# Designing a nanobody against molbindin

The target is molbindin, a bacterial molybdate/tungstate-binding protein.

Target sequence: MNISARNLLSGKVTTVRKGAINSEVELSLDGGETIAAVITNASLEEMGIKEGMEAFALVKAPLVIIAKGNTGLKFSARNVLQGTVKKIAQGSVNAEISIQLQGSGIITSIITKGSVAAMALQEGDQVSAIFKASSVILAVKA

Starting nanobody, numbered sequentially like the target: DVQLQESGGGLVQAGGSLRLSCAASGSISDFRYMGWWRQAPGKEREFVARISPDGYPYLADSVKGRFTISIDSAENTLALQMNRLKPEDTAVYYCFAFDSWQYWGQGTQVTVSS

All structures and binding outcomes here are computed predictions, with no experiment behind them.

## CDR2 against the target's strands

The first variant changes the binder's tyrosine 58 to methionine. In the starting design, which serves as the running best, Tyr58 lies against the target's Thr14, Ser28 and Gly32. Predicted affinity is far lower than that of the running best. The variant cannot be placed reliably on the target, perhaps because a flexible chain covers this patch less well than a flat ring.

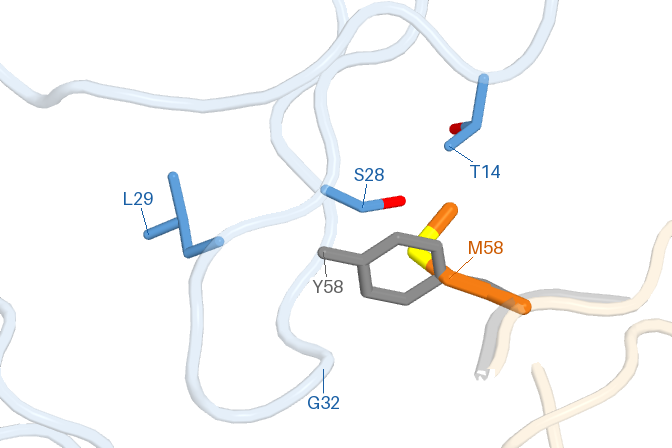
Tyrosine 58 to methionine, laid onto the earlier pose, with the old side chain gray, the new one orange and the target's Thr14, Ser28, Leu29 and Gly32 blue. Each close-up shows one of several predicted models, with close polar atoms joined by dashes; the text goes by what most predictions agree on, which may be fewer bonds.

The same contacts are at stake in changing tyrosine 58 to threonine. With this change, the binder is expected to bind much less tightly, and no dependable pose emerges. Threonine keeps a hydroxyl but is probably too short to span the patch.

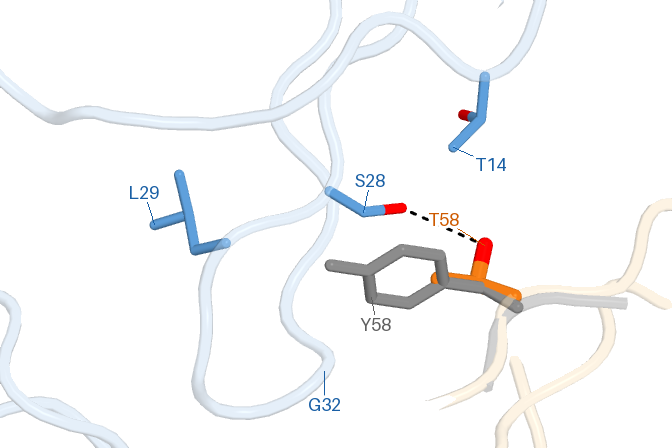
Tyrosine 58 to threonine, beside the target's Thr14, Ser28 and Gly32.

Changing tyrosine 58 to arginine replaces that ring with a long, positively charged side chain. This variant shows much poorer predicted binding, and its placement is uncertain. Neither length nor polarity replaces tyrosine, which suggests that these small target residues suit a broad aromatic face.

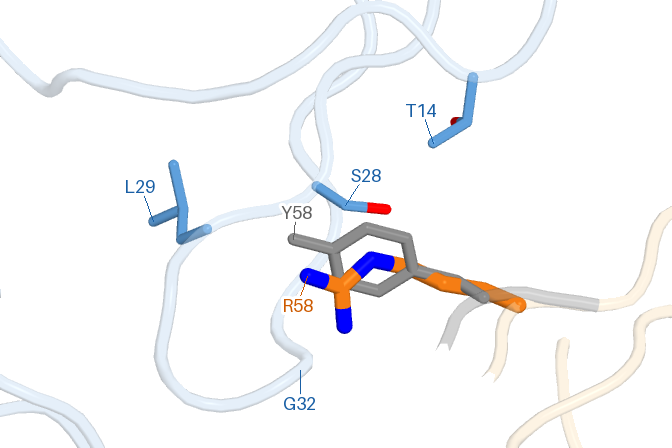
Tyrosine 58 to arginine, beside the target's Thr14, Ser28 and Gly32.

## CDR1 and CDR3 along the target's Leu73 to Val80

In CDR1, a variant changes arginine 32 to serine. Arg32 hydrogen-bonds to the backbone of the target's Arg78, while sitting near that residue's positive charge. According to the structural model, the change greatly decreases binding. No clear pose remains, so arginine's reach to the backbone probably outweighs any repulsion between the charges.

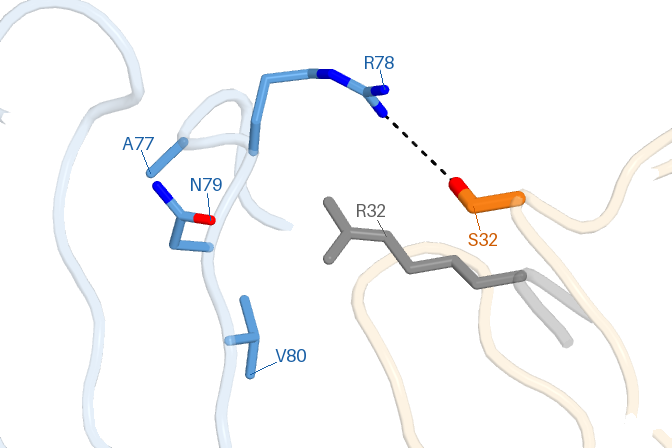
Arginine 32 to serine, with the target's Ala77, Arg78, Asn79 and Val80.

In CDR3, the change is serine 100 to valine. The serine hydroxyl hydrogen-bonds to the backbone of the target's Leu73. Binding is tentatively predicted to be much reduced, and the complex is poorly defined. Valine cannot make that bond, and its branched side chain may crowd the target loop.

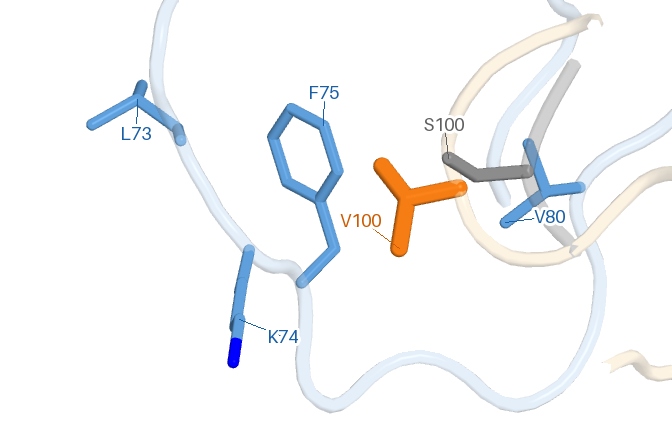
Serine 100 to valine, with the target's Leu73, Lys74, Phe75 and Val80.

Nearby, changing phenylalanine 98 to proline replaces a ring that rests on the target's Val80. The variant's affinity is estimated to be far below that of the running best, with no trustworthy pose. Proline probably gives up the hydrophobic contact and may also distort the base of CDR3.

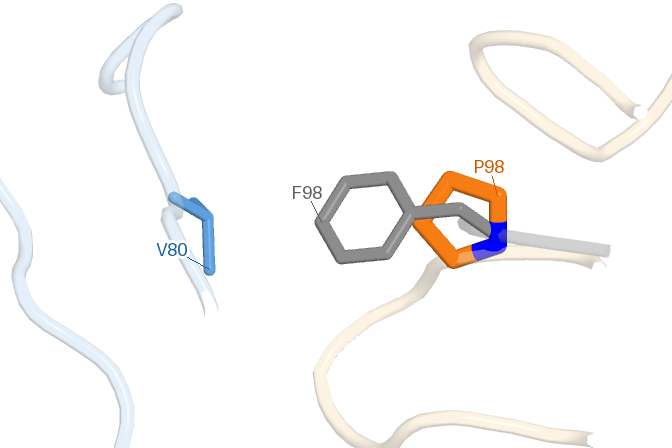
Phenylalanine 98 to proline, beside the target's Val80.

## Polar and aromatic contacts across the CDRs

In CDR2, a variant changes arginine 50 to serine. Arg50 hydrogen-bonds to the target's Ser28 and to the backbone of its Gly32. Against the running best, computed affinity is far lower. The binder finds no convincing position, plausibly because serine is too short to bridge those partners.

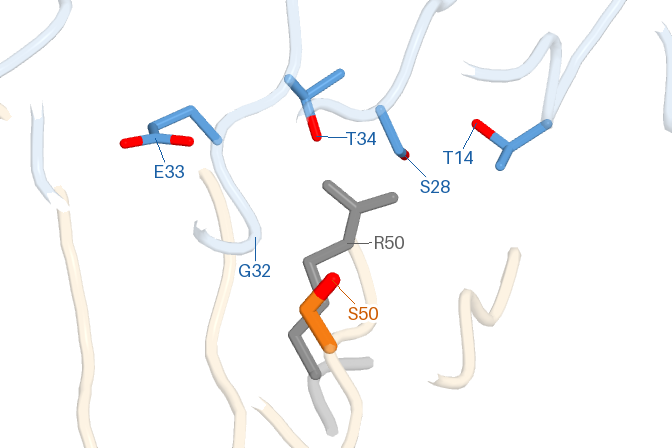
Arginine 50 to serine, with the target's Thr14, Ser28, Gly32 and Thr34.

Changing phenylalanine 98 to arginine puts a charge where the ring meets the target's Val80. The binder is now expected to bind far less tightly, and its pose is unresolved. Together with the proline result, this suggests that Val80 needs a sizeable nonpolar partner.

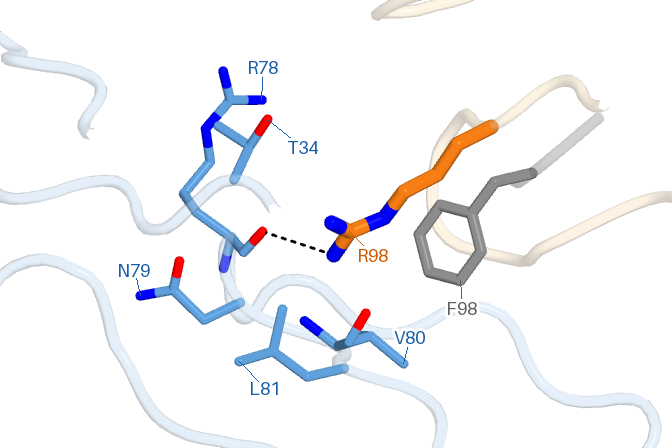
Phenylalanine 98 to arginine, with the target's Thr34, Arg78 and Val80.

Changing serine 100 to alanine removes only the hydroxyl that bonds to the target's Leu73 backbone. The variant shows much poorer modelled binding and has no reliable pose. Alanine is too small to crowd the loop, so the missing hydrogen bond is the simplest explanation for both this result and the valine one.

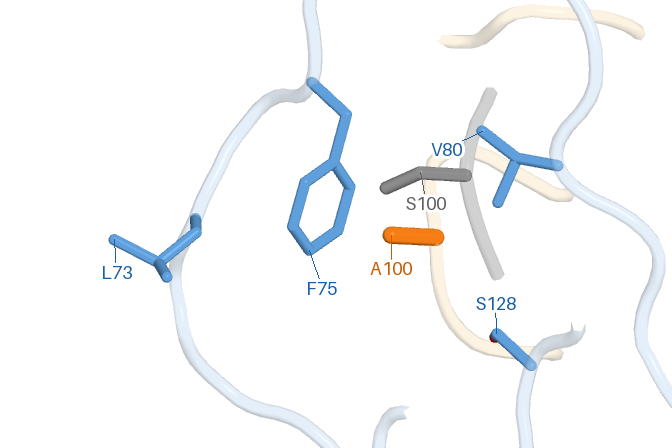
Serine 100 to alanine, with the target's Leu73, Phe75, Val80 and Ser128.

Back in CDR2, the change is tyrosine 56 to aspartate. Tyr56 only grazes the target's Thr15 and Arg17. In the structural model, binding is essentially unaffected. Asp56 hydrogen-bonds to Thr15, and the binder's Tyr103 gains a hydrogen bond to the target's Asn70. Such bonds may do little more than replace bonds to water, and the change is not carried forward.

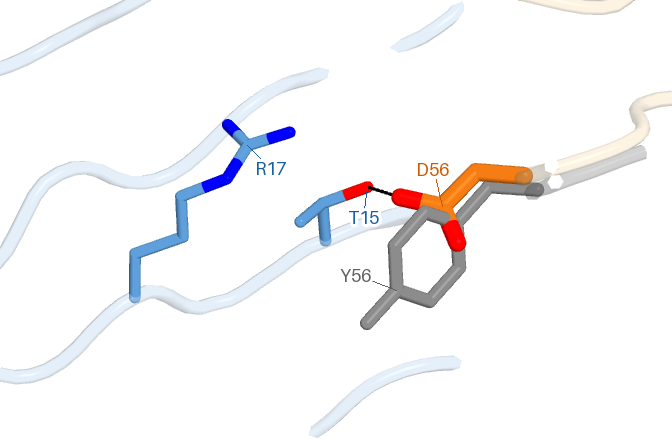
Tyrosine 56 to aspartate, beside the target's Thr15 and Arg17.

In CDR1, changing tyrosine 33 to phenylalanine takes the hydroxyl off a ring that lies against the target's Thr34. The tentative prediction is greatly reduced binding, without a well-defined complex. The contacts do not explain this, since the ring remains and the hydroxyl has no evident hydrogen bond to the target.

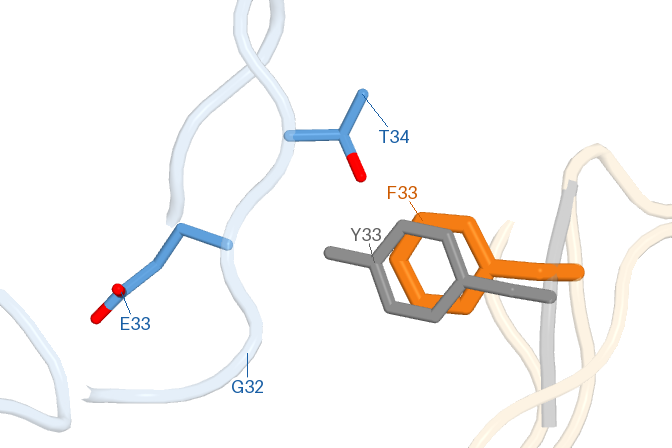
Tyrosine 33 to phenylalanine, with the target's Gly32, Glu33 and Thr34.

Changing arginine 50 to threonine again replaces the side chain that bonds to the target's Ser28 and Gly32. Affinity is estimated to be far lower than that of the running best, and the binder's placement is doubtful. Like serine, threonine can hydrogen-bond but lacks arginine's length and guanidinium group, which may account for both losses.

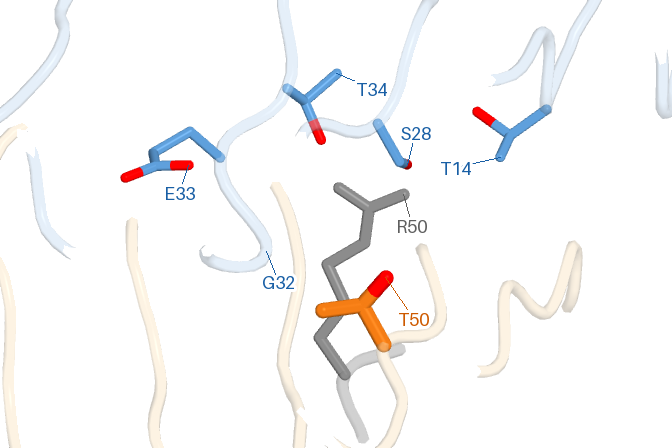
Arginine 50 to threonine, with the target's Thr14, Ser28, Gly32 and Thr34.

## CDR3 around the target's Lys74 and Gln82

With the starting design still the running best, a variant changes aspartate 99 to glutamate. Asp99 has no consistent contact with the target. Predicted affinity is higher, and this variant becomes the running best.

Glu99 lies against the target's Lys74, probably because an extra methylene lets it reach this oppositely charged neighbour. The binder's Arg32 gains a hydrogen bond to the target's Phe75 backbone and a contact with its Val80, while the binder's Phe98 now touches the target's Gln82. Packing between the binder's Gln102 and the target's Gln102 is lost. Some of the benefit may therefore come from the neighbouring residues settling differently.

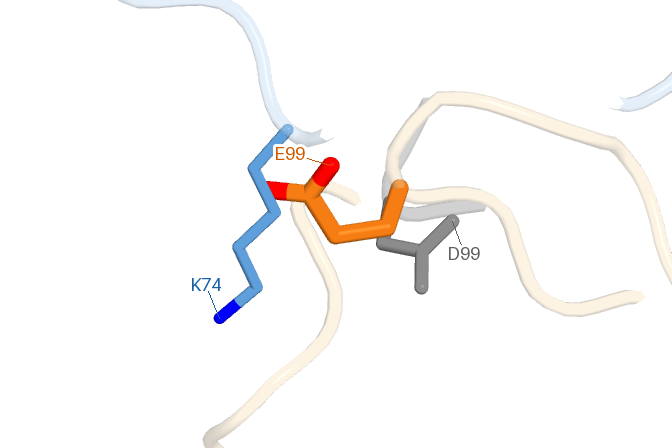
Aspartate 99 to glutamate, beside the target's Lys74.

Keeping Glu99, the next variant changes the binder's glutamine 102 to isoleucine. This glutamine rests against the target's Gln82 and hydrogen-bonds to it through its own backbone. With isoleucine, the binder is expected to bind more tightly, and the running best now carries both changes.

Ile102 keeps those interactions and also packs against the target's Gln102. Elsewhere, the binder's Arg50 and Phe98 lose packing against the target's Gly32 and Gln82, respectively. A backbone hydrogen bond can survive a change of side chain, and a branched nonpolar group plausibly fits well against the methylenes of the target's glutamines.

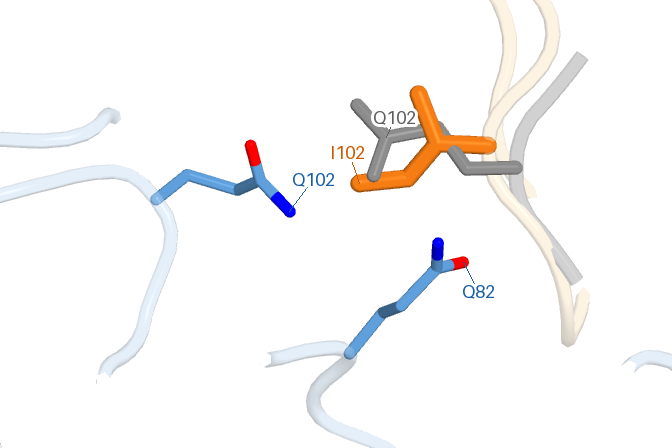
The binder's glutamine 102 to isoleucine, with the target's Gln82 and Gln102.

On this background comes serine 100 to proline. Here Ser100 bonds to the target's Leu73 backbone, touches its Phe75, and uses its own backbone to hydrogen-bond to the target's Ser128. The variant shows far poorer predicted binding and cannot be positioned with confidence. Proline lacks the hydroxyl, as valine and alanine do, and its ring may also disrupt the backbone bond.

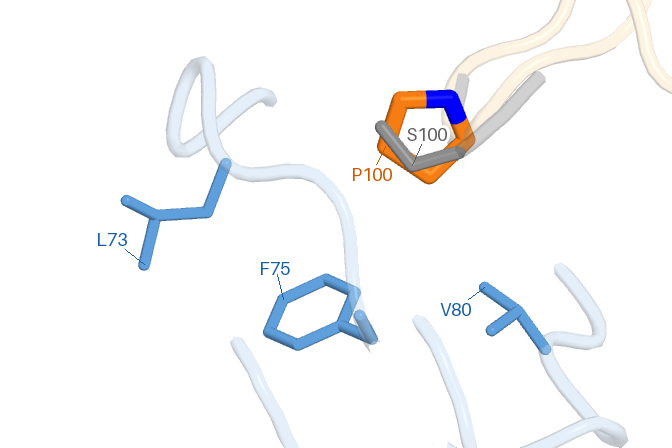
Serine 100 to proline, laid onto the earlier pose, with the target's Leu73, Phe75 and Val80.

## CDR2 near the target's Arg17 and Gly32

Another variant changes aspartate 54 to glutamate. Asp54 forms a salt bridge with the target's Arg17 in the starting design but only brushes it in the running best. According to the model, the change leaves binding about the same, and it is not kept. Glu54 makes no lasting target contact, suggesting that this position contributes little here.

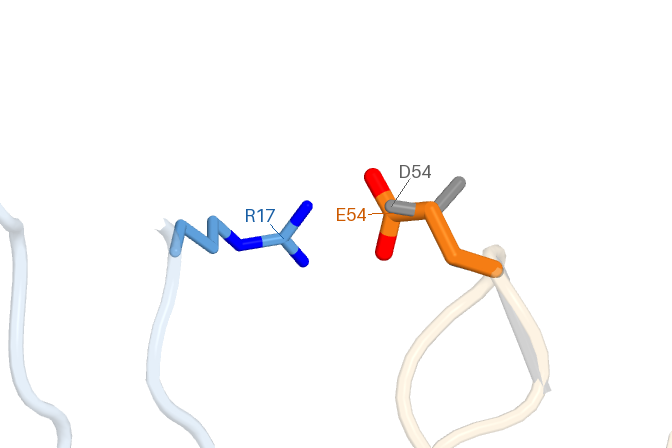
Aspartate 54 to glutamate, beside the target's Arg17.

Arginine 50 to serine is then tried alongside Glu99 and Ile102. Arg50 still hydrogen-bonds to the target's Ser28 and Gly32 backbone. Binding after the change is provisionally predicted to be much reduced, so arginine stays. Ser50 bonds instead to the backbone of the target's Gly31. The binder's Tyr33 and Phe98 gain contacts with the target's Glu33 and Gln82, respectively, while its Tyr58 loses contact with the target's Thr14. The binder appears to shift around the shorter side chain, into an arrangement that does not repay the lost bonds.

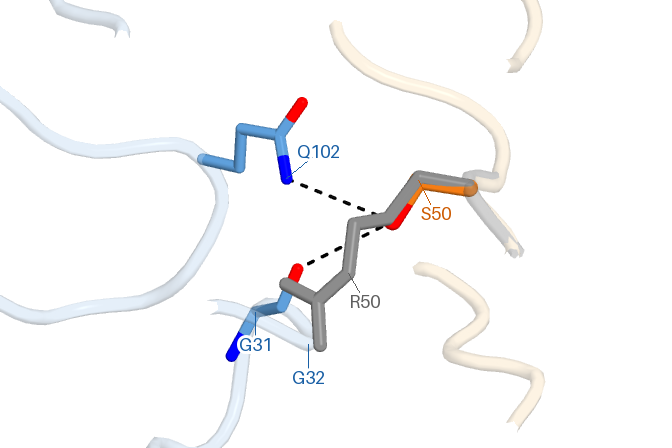
Arginine 50 to serine, with the old binder laid onto the new pose beside the target's Gly31, Gly32 and Gln102.

## The interface as a whole

The best design overall carries aspartate 99 to glutamate and glutamine 102 to isoleucine. It is predicted to bind far better than the starting design, although confidence in its modelled interface is moderate.

Final sequence: DVQLQESGGGLVQAGGSLRLSCAASGSISDFRYMGWWRQAPGKEREFVARISPDGYPYLADSVKGRFTISIDSAENTLALQMNRLKPEDTAVYYCFAFESWIYWGQGTQVTVSS

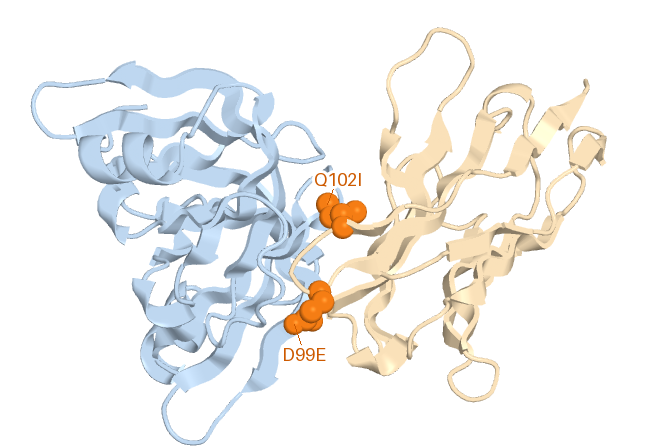
The final complex, with the target pale blue, the binder pale orange and the side chains that differ from the start as orange spheres.

Around the target's Ser28 and Gly32, the predictions favor a binder with a long hydrogen-bond donor, Arg50, and a broad aromatic ring, Tyr58. Along the target's Leu73 to Val80, they favor Arg32 reaching the target backbone, the small hydroxyl-bearing Ser100, and the hydrophobic ring of Phe98. Tyr33 is preferred to phenylalanine in the starting design, for unclear reasons. The binder's Trp37, Phe47 and Trp101 add aromatic packing, though no variant tests them.

In CDR3, the predictions also favor an acidic side chain at 99 long enough to reach the target's Lys74, and a branched nonpolar one at 102 against the target's Gln82 and Gln102. Binder positions 54 and 56 accept the acidic replacements tried, without predicted gain. The predictions argue against shortening Arg32 or Arg50, replacing the rings of Tyr58 or Phe98, and removing the hydroxyl from Tyr33 or Ser100.